A binder for this site faces a mixed chemical problem: it must cover a largely nonpolar stretch of helices while accommodating the lysine, glutamate and arginine side chains around it. The target is a bacterial DUF924 domain-containing protein.

Target sequence: MTRVWESINKSNISNWTVSLVGKLALVIVLDQFSRNMFRNSPRSFEKDSFALELTLCGLEQKMDQQFKQIERQFFYMPLMHSENIEHQKISIQCFERLVAESTGSLQDRFKNTLRYAHLHEEIIQRFGRYPHRNEILGRKSTSEEVVFLKQPHSRF

Starting design, a 64-residue minibinder: SRILDEAITQYFKIGNYVYMNRENYSGEQLEAIAAAREKLADLIDDGASDAAIKAALEELKSLL

Structure prediction before any mutation:
Amino acid sequence: MTRVWESINKSNISNWTVSLVGKLALVIVLDQFSRNMFRNSPRSFEKDSFALELTLCGLEQKMDQQFKQIERQFFYMPLMHSENIEHQKISIQCFERLVAESTGSLQDRFKNTLRYAHLHEEIIQRFGRYPHRNEILGRKSTSEEVVFLKQPHSRF
Amino acid sequence: SRILDEAITQYFKIGNYVYMNRENYSGEQLEAIAAAREKLADLIDDGASDAAIKAALEELKSLL
Repeated sequence: MTRVWESINKSNISNWTVSLVGKLALVIVLDQFSRNMFRNSPRSFEKDSFALELTLCGLEQKMDQQFKQIERQFFYMPLMHSENIEHQKISIQCFERLVAESTGSLQDRFKNTLRYAHLHEEIIQRFGRYPHRNEILGRKSTSEEVVFLKQPHSRF
Repeated sequence: SRILDEAITQYFKIGNYVYMNRENYSGEQLEAIAAAREKLADLIDDGASDAAIKAALEELKSLL
């Protein structure tokens, strides 16, 4: 896992991006596995911009409409992880559609994800960044961010 | 449900593992795994019973 993750860059991904399966696998490795492998390290976020680029490109090409609903949930996660307010708005729209198109217990899962998407957007709207990343990234928290970080769910 | 959450977790874990190690599988194995993964995903998307989802997950695991 780690060696594959470390070897991935924009110049060597063509065999991943040939298929829908490969594109989804790449997004998951860059966005999800990074966080699992590098807890409490800036490396958790190192490939976020790359994962986001893949998601945005796929949205432009309507590629997400070809995924299963459960696959779409993970394909959209790079949007929610972005510190850009416009990406947060796109994230909410994507999860709203997923809720509208789904039923049953899967819809309940997507409604919960949409709730987290709103919480994420509120943080970016308020601070322009995720305060819970400040220490890991060597960013000095503002006094308002310090107060926020004492609240439940400030760190997801 | 616990079964749904586990099935979703395993769906992506198995999918990425097989994809990243695809050179270690025959074409026939990859086709069978892809079909079983698609069946599991369809059952999840359609809101199938926990029993049906669990059975599909066990079938997928048996192909690894």

All structures and binding outcomes here come from computation, not measurement. Each round mutates the baseline, the best design so far. Target residues are always marked as such; all others are the binder's.

Problem: N16, in helix 1, touches target A25, I28 and F33 and hydrogen-bonds to the A25 backbone. D45, in helix 2, touches target K68, Q69 and L106 and bonds to the Q69 and I70 backbones. Do N16→V and D45→E compromise predicted binding?

Solution: No, they improve it, and both enter the baseline. V16 keeps the packing without the hydrogen bond, while E45 retains target K68 and Q69. Valine plausibly suits its nonpolar surroundings better, though neither mutation is tested alone.

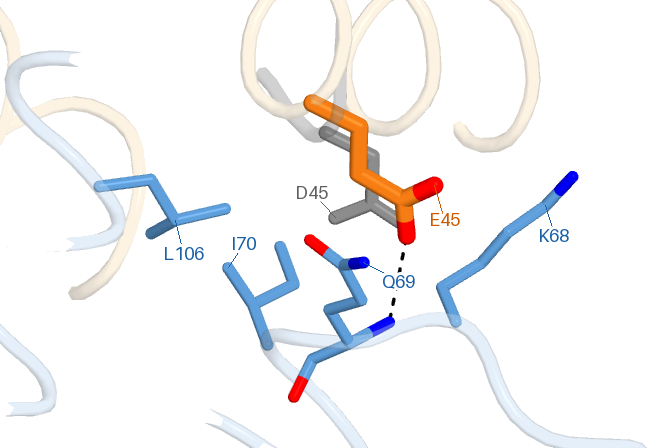
D45→E beside target K68, Q69, I70 and L106, with the old side chain gray, the new one orange and the target's residues blue. Here and below, any dashes link polar atoms that lie close in one sampled model; the text goes by what most predictions agree on, which may be fewer bonds.

Problem: In helix 2, D42 forms a salt bridge with target K68, and I44 rests against target I70 and L106. Do D42→V and I44→K disrupt modelled association?

Solution: Yes, severely. V42 has no lasting contact, K44 only grazes its partners, and E38 and E45 stop packing against target K68. Losing a charge pair and putting charge beside nonpolar residues could both contribute.

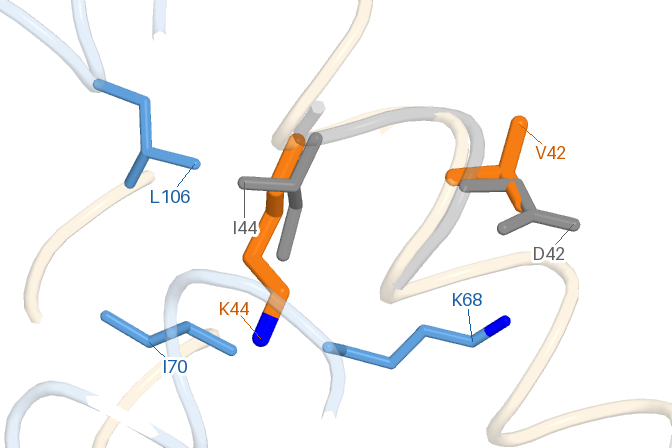
I44→K and D42→V with target K68, I70 and L106.

Problem: In helix 1, D5 pairs with target R109. Y19 covers target W16, V21, G22 and A25 and bonds to the N15 backbone. Is the D5→K, Y19→R variant predicted to bind less well?

Solution: No, about as well, so the baseline stands. K5 hardly reaches target R109, and R19 keeps only target W16. New contacts from V16 to target M1 and V29 may compensate.

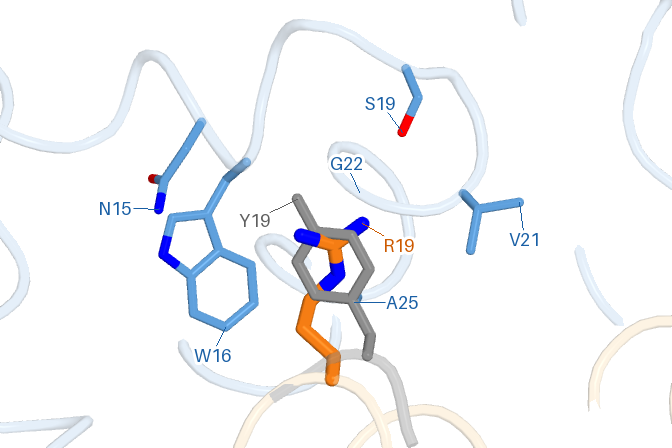
Y19→R with target N15, W16, V21, G22 and A25.

Problem: What happens to predicted affinity when Y19→T alone removes the ring lying over target W16, V21, G22 and A25?

Solution: It holds roughly steady, and tyrosine stays. T19 still touches target W16 and A25, perhaps enough nonpolar contact for this baseline.

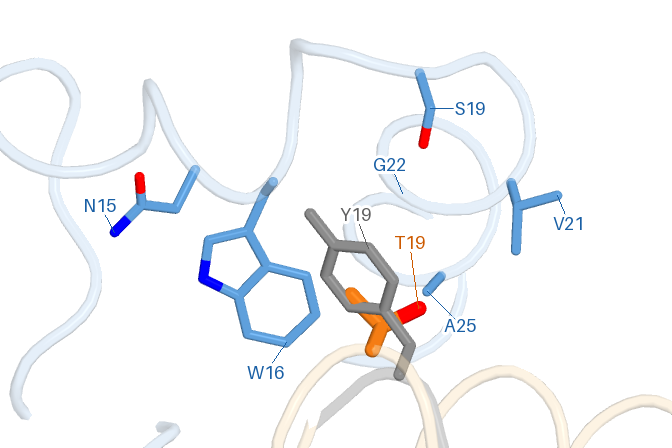
Y19→T with target N15, W16, V21, G22 and A25.

Problem: R37, in helix 2, just brushes target E71. Does R37→H compromise predicted binding?

Solution: No, it about matches the baseline and is not adopted. H37 makes no persistent contact, but there was probably little to lose.

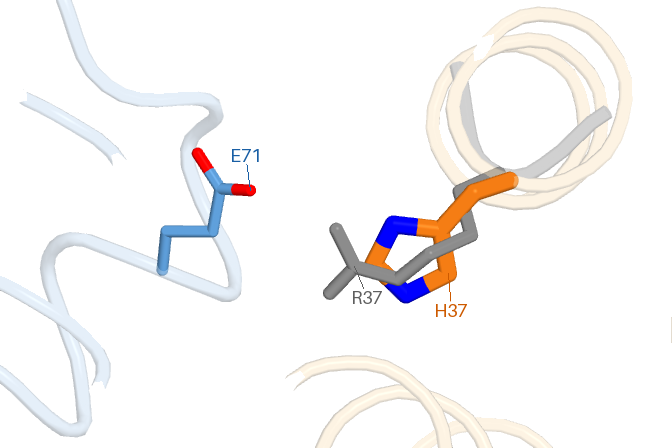
R37→H with target E71.

Problem: Y11, in helix 1, lies against target I70 and E71, hydrogen-bonding to the latter, while D42 pairs with target K68. Do Y11→R and D42→E disrupt modelled association?

Solution: Yes, badly. R11 forms a salt bridge with target E71 but gives up the packing. E42 loses target K68 despite keeping its charge, suggesting that length matters there, though either mutation could be responsible.

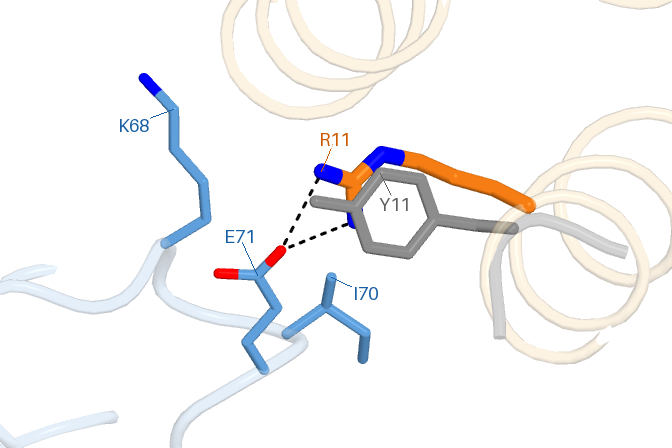
Y11→R with target K68, I70 and E71.

Problem: In helix 2, R37 grazes target E71 and A41 sits against target K68. Is the R37→W, A41→S variant predicted to bind less well?

Solution: Yes, far less well. The new residues keep the same contacts, so these explain little. Elsewhere, I8, Y19 and E38 lose packing on target F74, V21 and K68 respectively, hinting that the binder shifts.

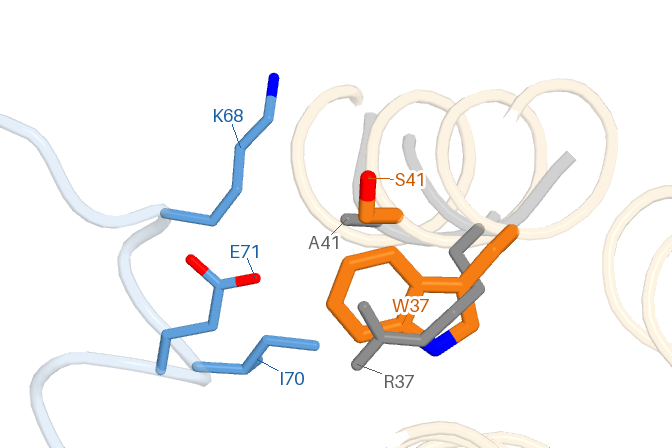
A41→S and R37→W with target K68, I70 and E71.

Problem: I8, in helix 1, nestles against target I70, F74 and R109. What happens to predicted affinity with I8→Q?

Solution: It falls. Q8 keeps target I70 and hydrogen-bonds to target Q73 and R109, but leaves F74. These neutral hydrogen bonds apparently fail to repay the lost nonpolar packing.

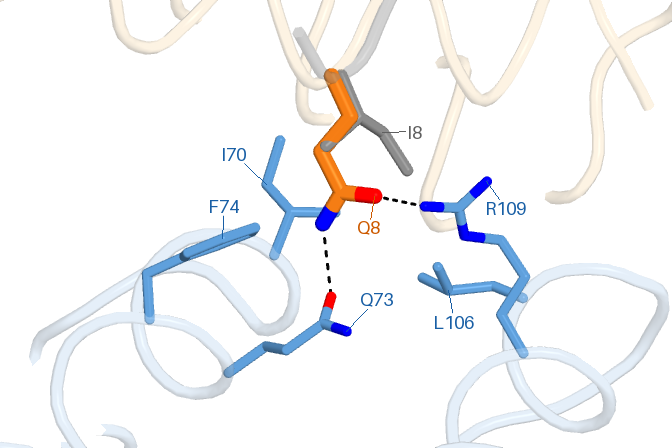
I8→Q with target I70, Q73, F74 and R109.

Problem: Y11 and Y19 both combine ring packing with a hydrogen bond, to target E71 and the target N15 backbone respectively. Do Y11→H and Y19→F compromise predicted binding?

Solution: No, they improve it, and both join the baseline. The new rings keep their packing partners without those bonds. R22 now bonds to the target N15 backbone, R37 pairs with target E71, and A41 reaches target I70. Smaller rings may make room for these neighbours, but the credit cannot be divided.

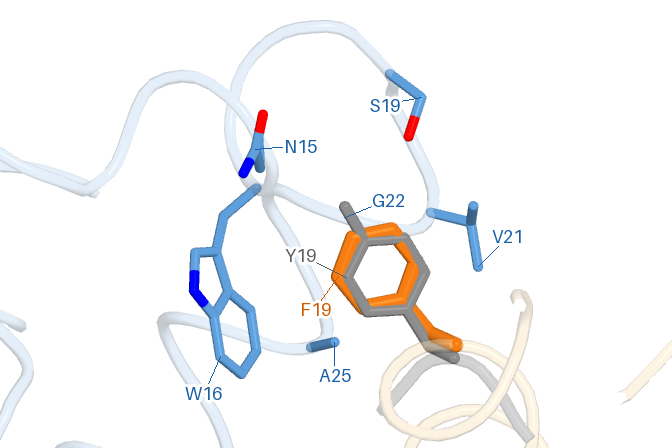
Y19→F with target N15, W16, V21, G22 and A25.

Problem: I8 contacts target I70, F74 and R109, while F12, a helical turn along, contacts target I28, F33 and F74. Do I8→E and F12→M disrupt modelled association?

Solution: No, it is essentially unaffected, and the baseline stays. E8 keeps target I70, bonds to Q73 and forms a salt bridge with R109; M12 retains target I28 and F74. The charge pair, unavailable to glutamine, may offset lost packing, or methionine may compensate.

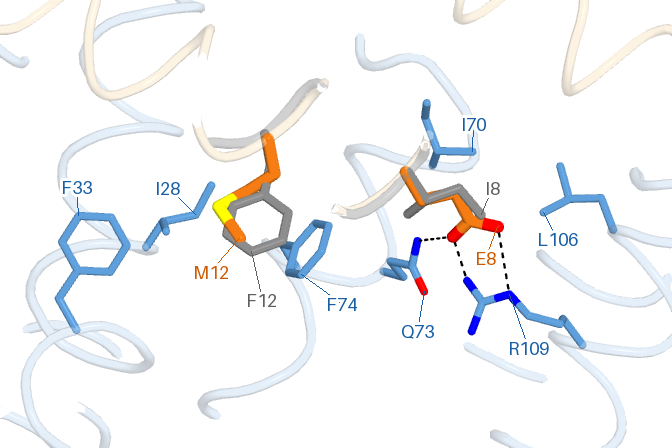
I8→E and F12→M with target I28, F33, I70, Q73, F74 and R109.

Problem: M20, in helix 1, touches target M1, V4 and W16. E45 touches target K68, Q69 and L106 and bonds to the Q69 backbone. Is the M20→N, E45→S variant predicted to bind less well?

Solution: Yes, much less well. Both replacements barely reach the target, and R22 and R37 lose their polar links. Short polar side chains probably leave both patches uncovered.

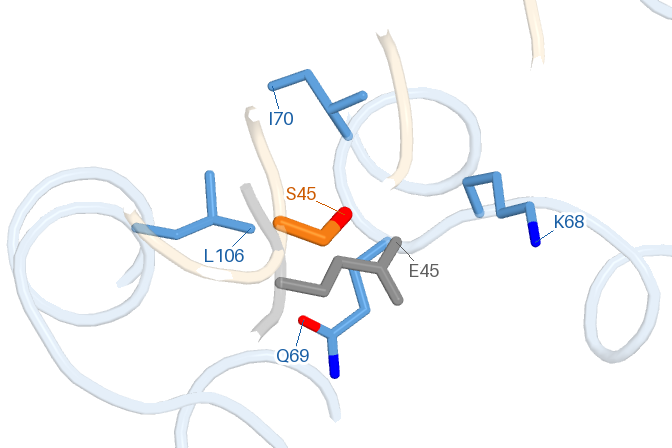
E45→S with target K68, Q69, I70 and L106.

Problem: S1, at the binder's tip, has no stable contact, whereas E45 lies against target K68, Q69 and L106. What happens to predicted affinity with S1→N and E45→D?

Solution: It falls sharply. N1 remains free, and D45 keeps glutamate's contacts and even adds a bond to the target I70 backbone. However, R22 and R37 lose their links and F19 leaves target V21. The shorter acid may pull the binder out of position, though it is not tested alone.

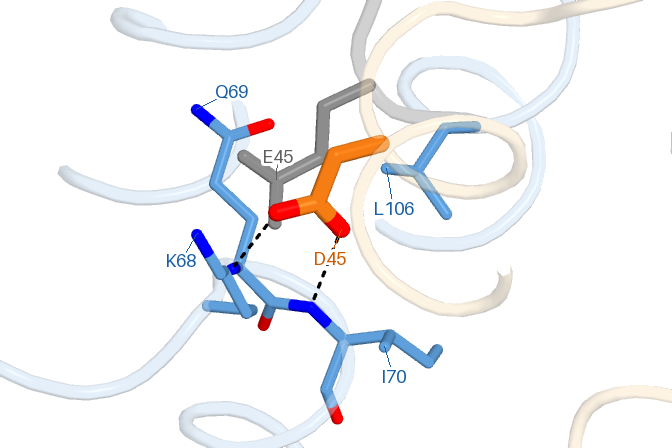
E45→D with target K68, Q69, I70 and L106.

Problem: F19 spans target W16, V21, G22 and A25. Does F19→N compromise predicted binding?

Solution: Yes, greatly. N19 retains only target W16, and R22, A41 and E45 each lose a contact. A short amide may suit this nonpolar patch poorly. Yet threonine and arginine were tolerated in an earlier baseline, so losing the ring is not the whole explanation.

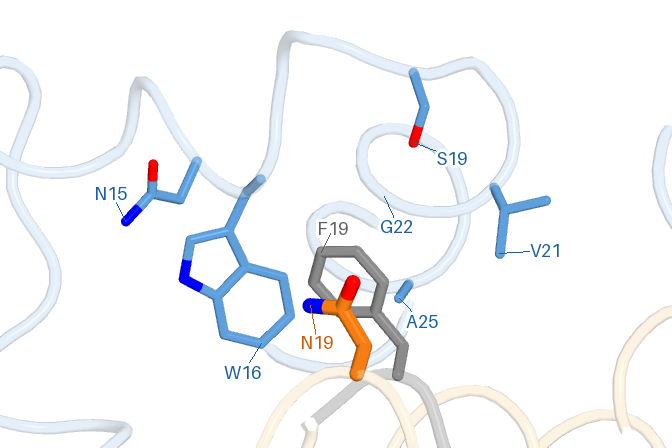
F19→N with target N15, W16, V21, G22 and A25.

Problem: F12 presses against target I28, F33 and F74. Does F12→I disrupt modelled association?

Solution: No, it promotes association, and I12 enters the baseline. Isoleucine touches target E71 and F74, while H11 gains a hydrogen bond to target E71 and E45 one to the target I70 backbone. A more compact hydrophobe may let these neighbours settle better.

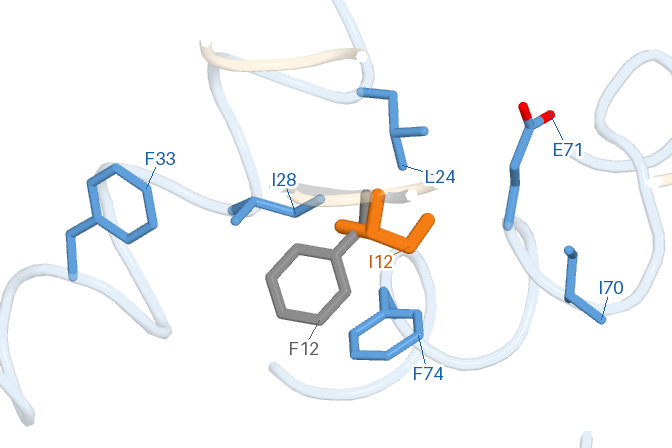
F12→I with target I28, F33, I70, E71 and F74.

Problem: V16 sits against target A25, I28 and F33. Is the V16→Y variant predicted to bind less well?

Solution: No, about as well, and valine stays. Y16 touches the same residues, although R22 loses its hydrogen bond. There appears to be room for a ring but no net reward.

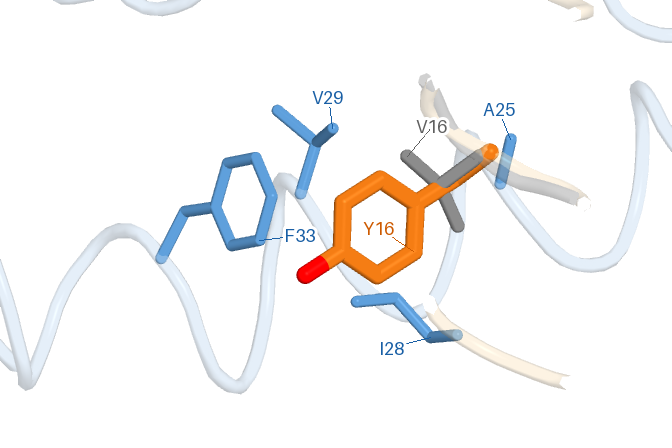
V16→Y with target A25, I28, V29 and F33.

Problem: V16 covers target A25, I28 and F33, and R22, also in helix 1, bonds to the target N15 backbone. What happens to predicted affinity with V16→G and R22→K?

Solution: It falls. G16 only skims target A25, V29 and F33, and K22 has no lasting contact. Glycine, which removes packing and tends to destabilize helices, is the likelier cause, since the previous round lost the R22 bond without evident cost.

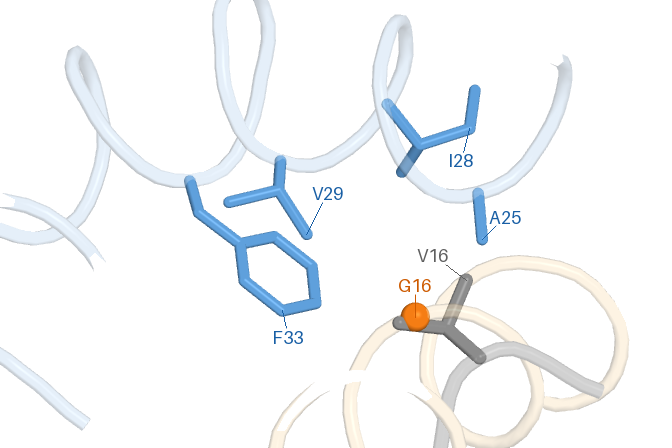
V16→G with target A25, I28, V29 and F33.

The best design overall carries Y11→H, F12→I, N16→V, Y19→F and D45→E. It is predicted to bind far better than the start, with a confidently modelled interface.

Final design: SRILDEAITQHIKIGVYVFMNRENYSGEQLEAIAAAREKLADLIEDGASDAAIKAALEELKSLL

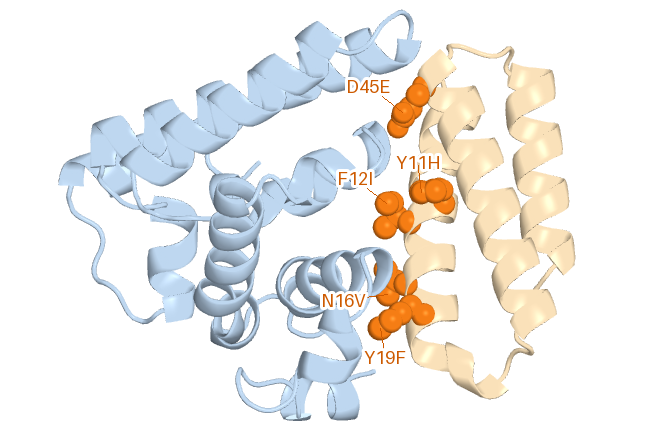
The whole final complex, with the target pale blue, the binder pale orange and side chains that differ from the start as orange spheres.

The predictions favor a mostly nonpolar face on helix 1: isoleucines at 8 and 12 against target F74, valine or tyrosine at 16 over target A25, I28 and F33, and F19 and M20 against target W16. Histidine at 11 supplies both packing and a hydrogen bond at target E71. On helix 2, they favor E38 and D42 beside target K68, a small A41, a nonpolar I44 against target I70 and L106, and glutamate at 45 reaching the target's Q69 and I70 backbones.

They disfavor glutamine at 8 and asparagine at 19. With less certainty, because the mutations came in pairs, they also argue against shortening 20 or 45, replacing D42, putting positive charge at 11 or 44, using glycine at 16, and combining W37 with S41.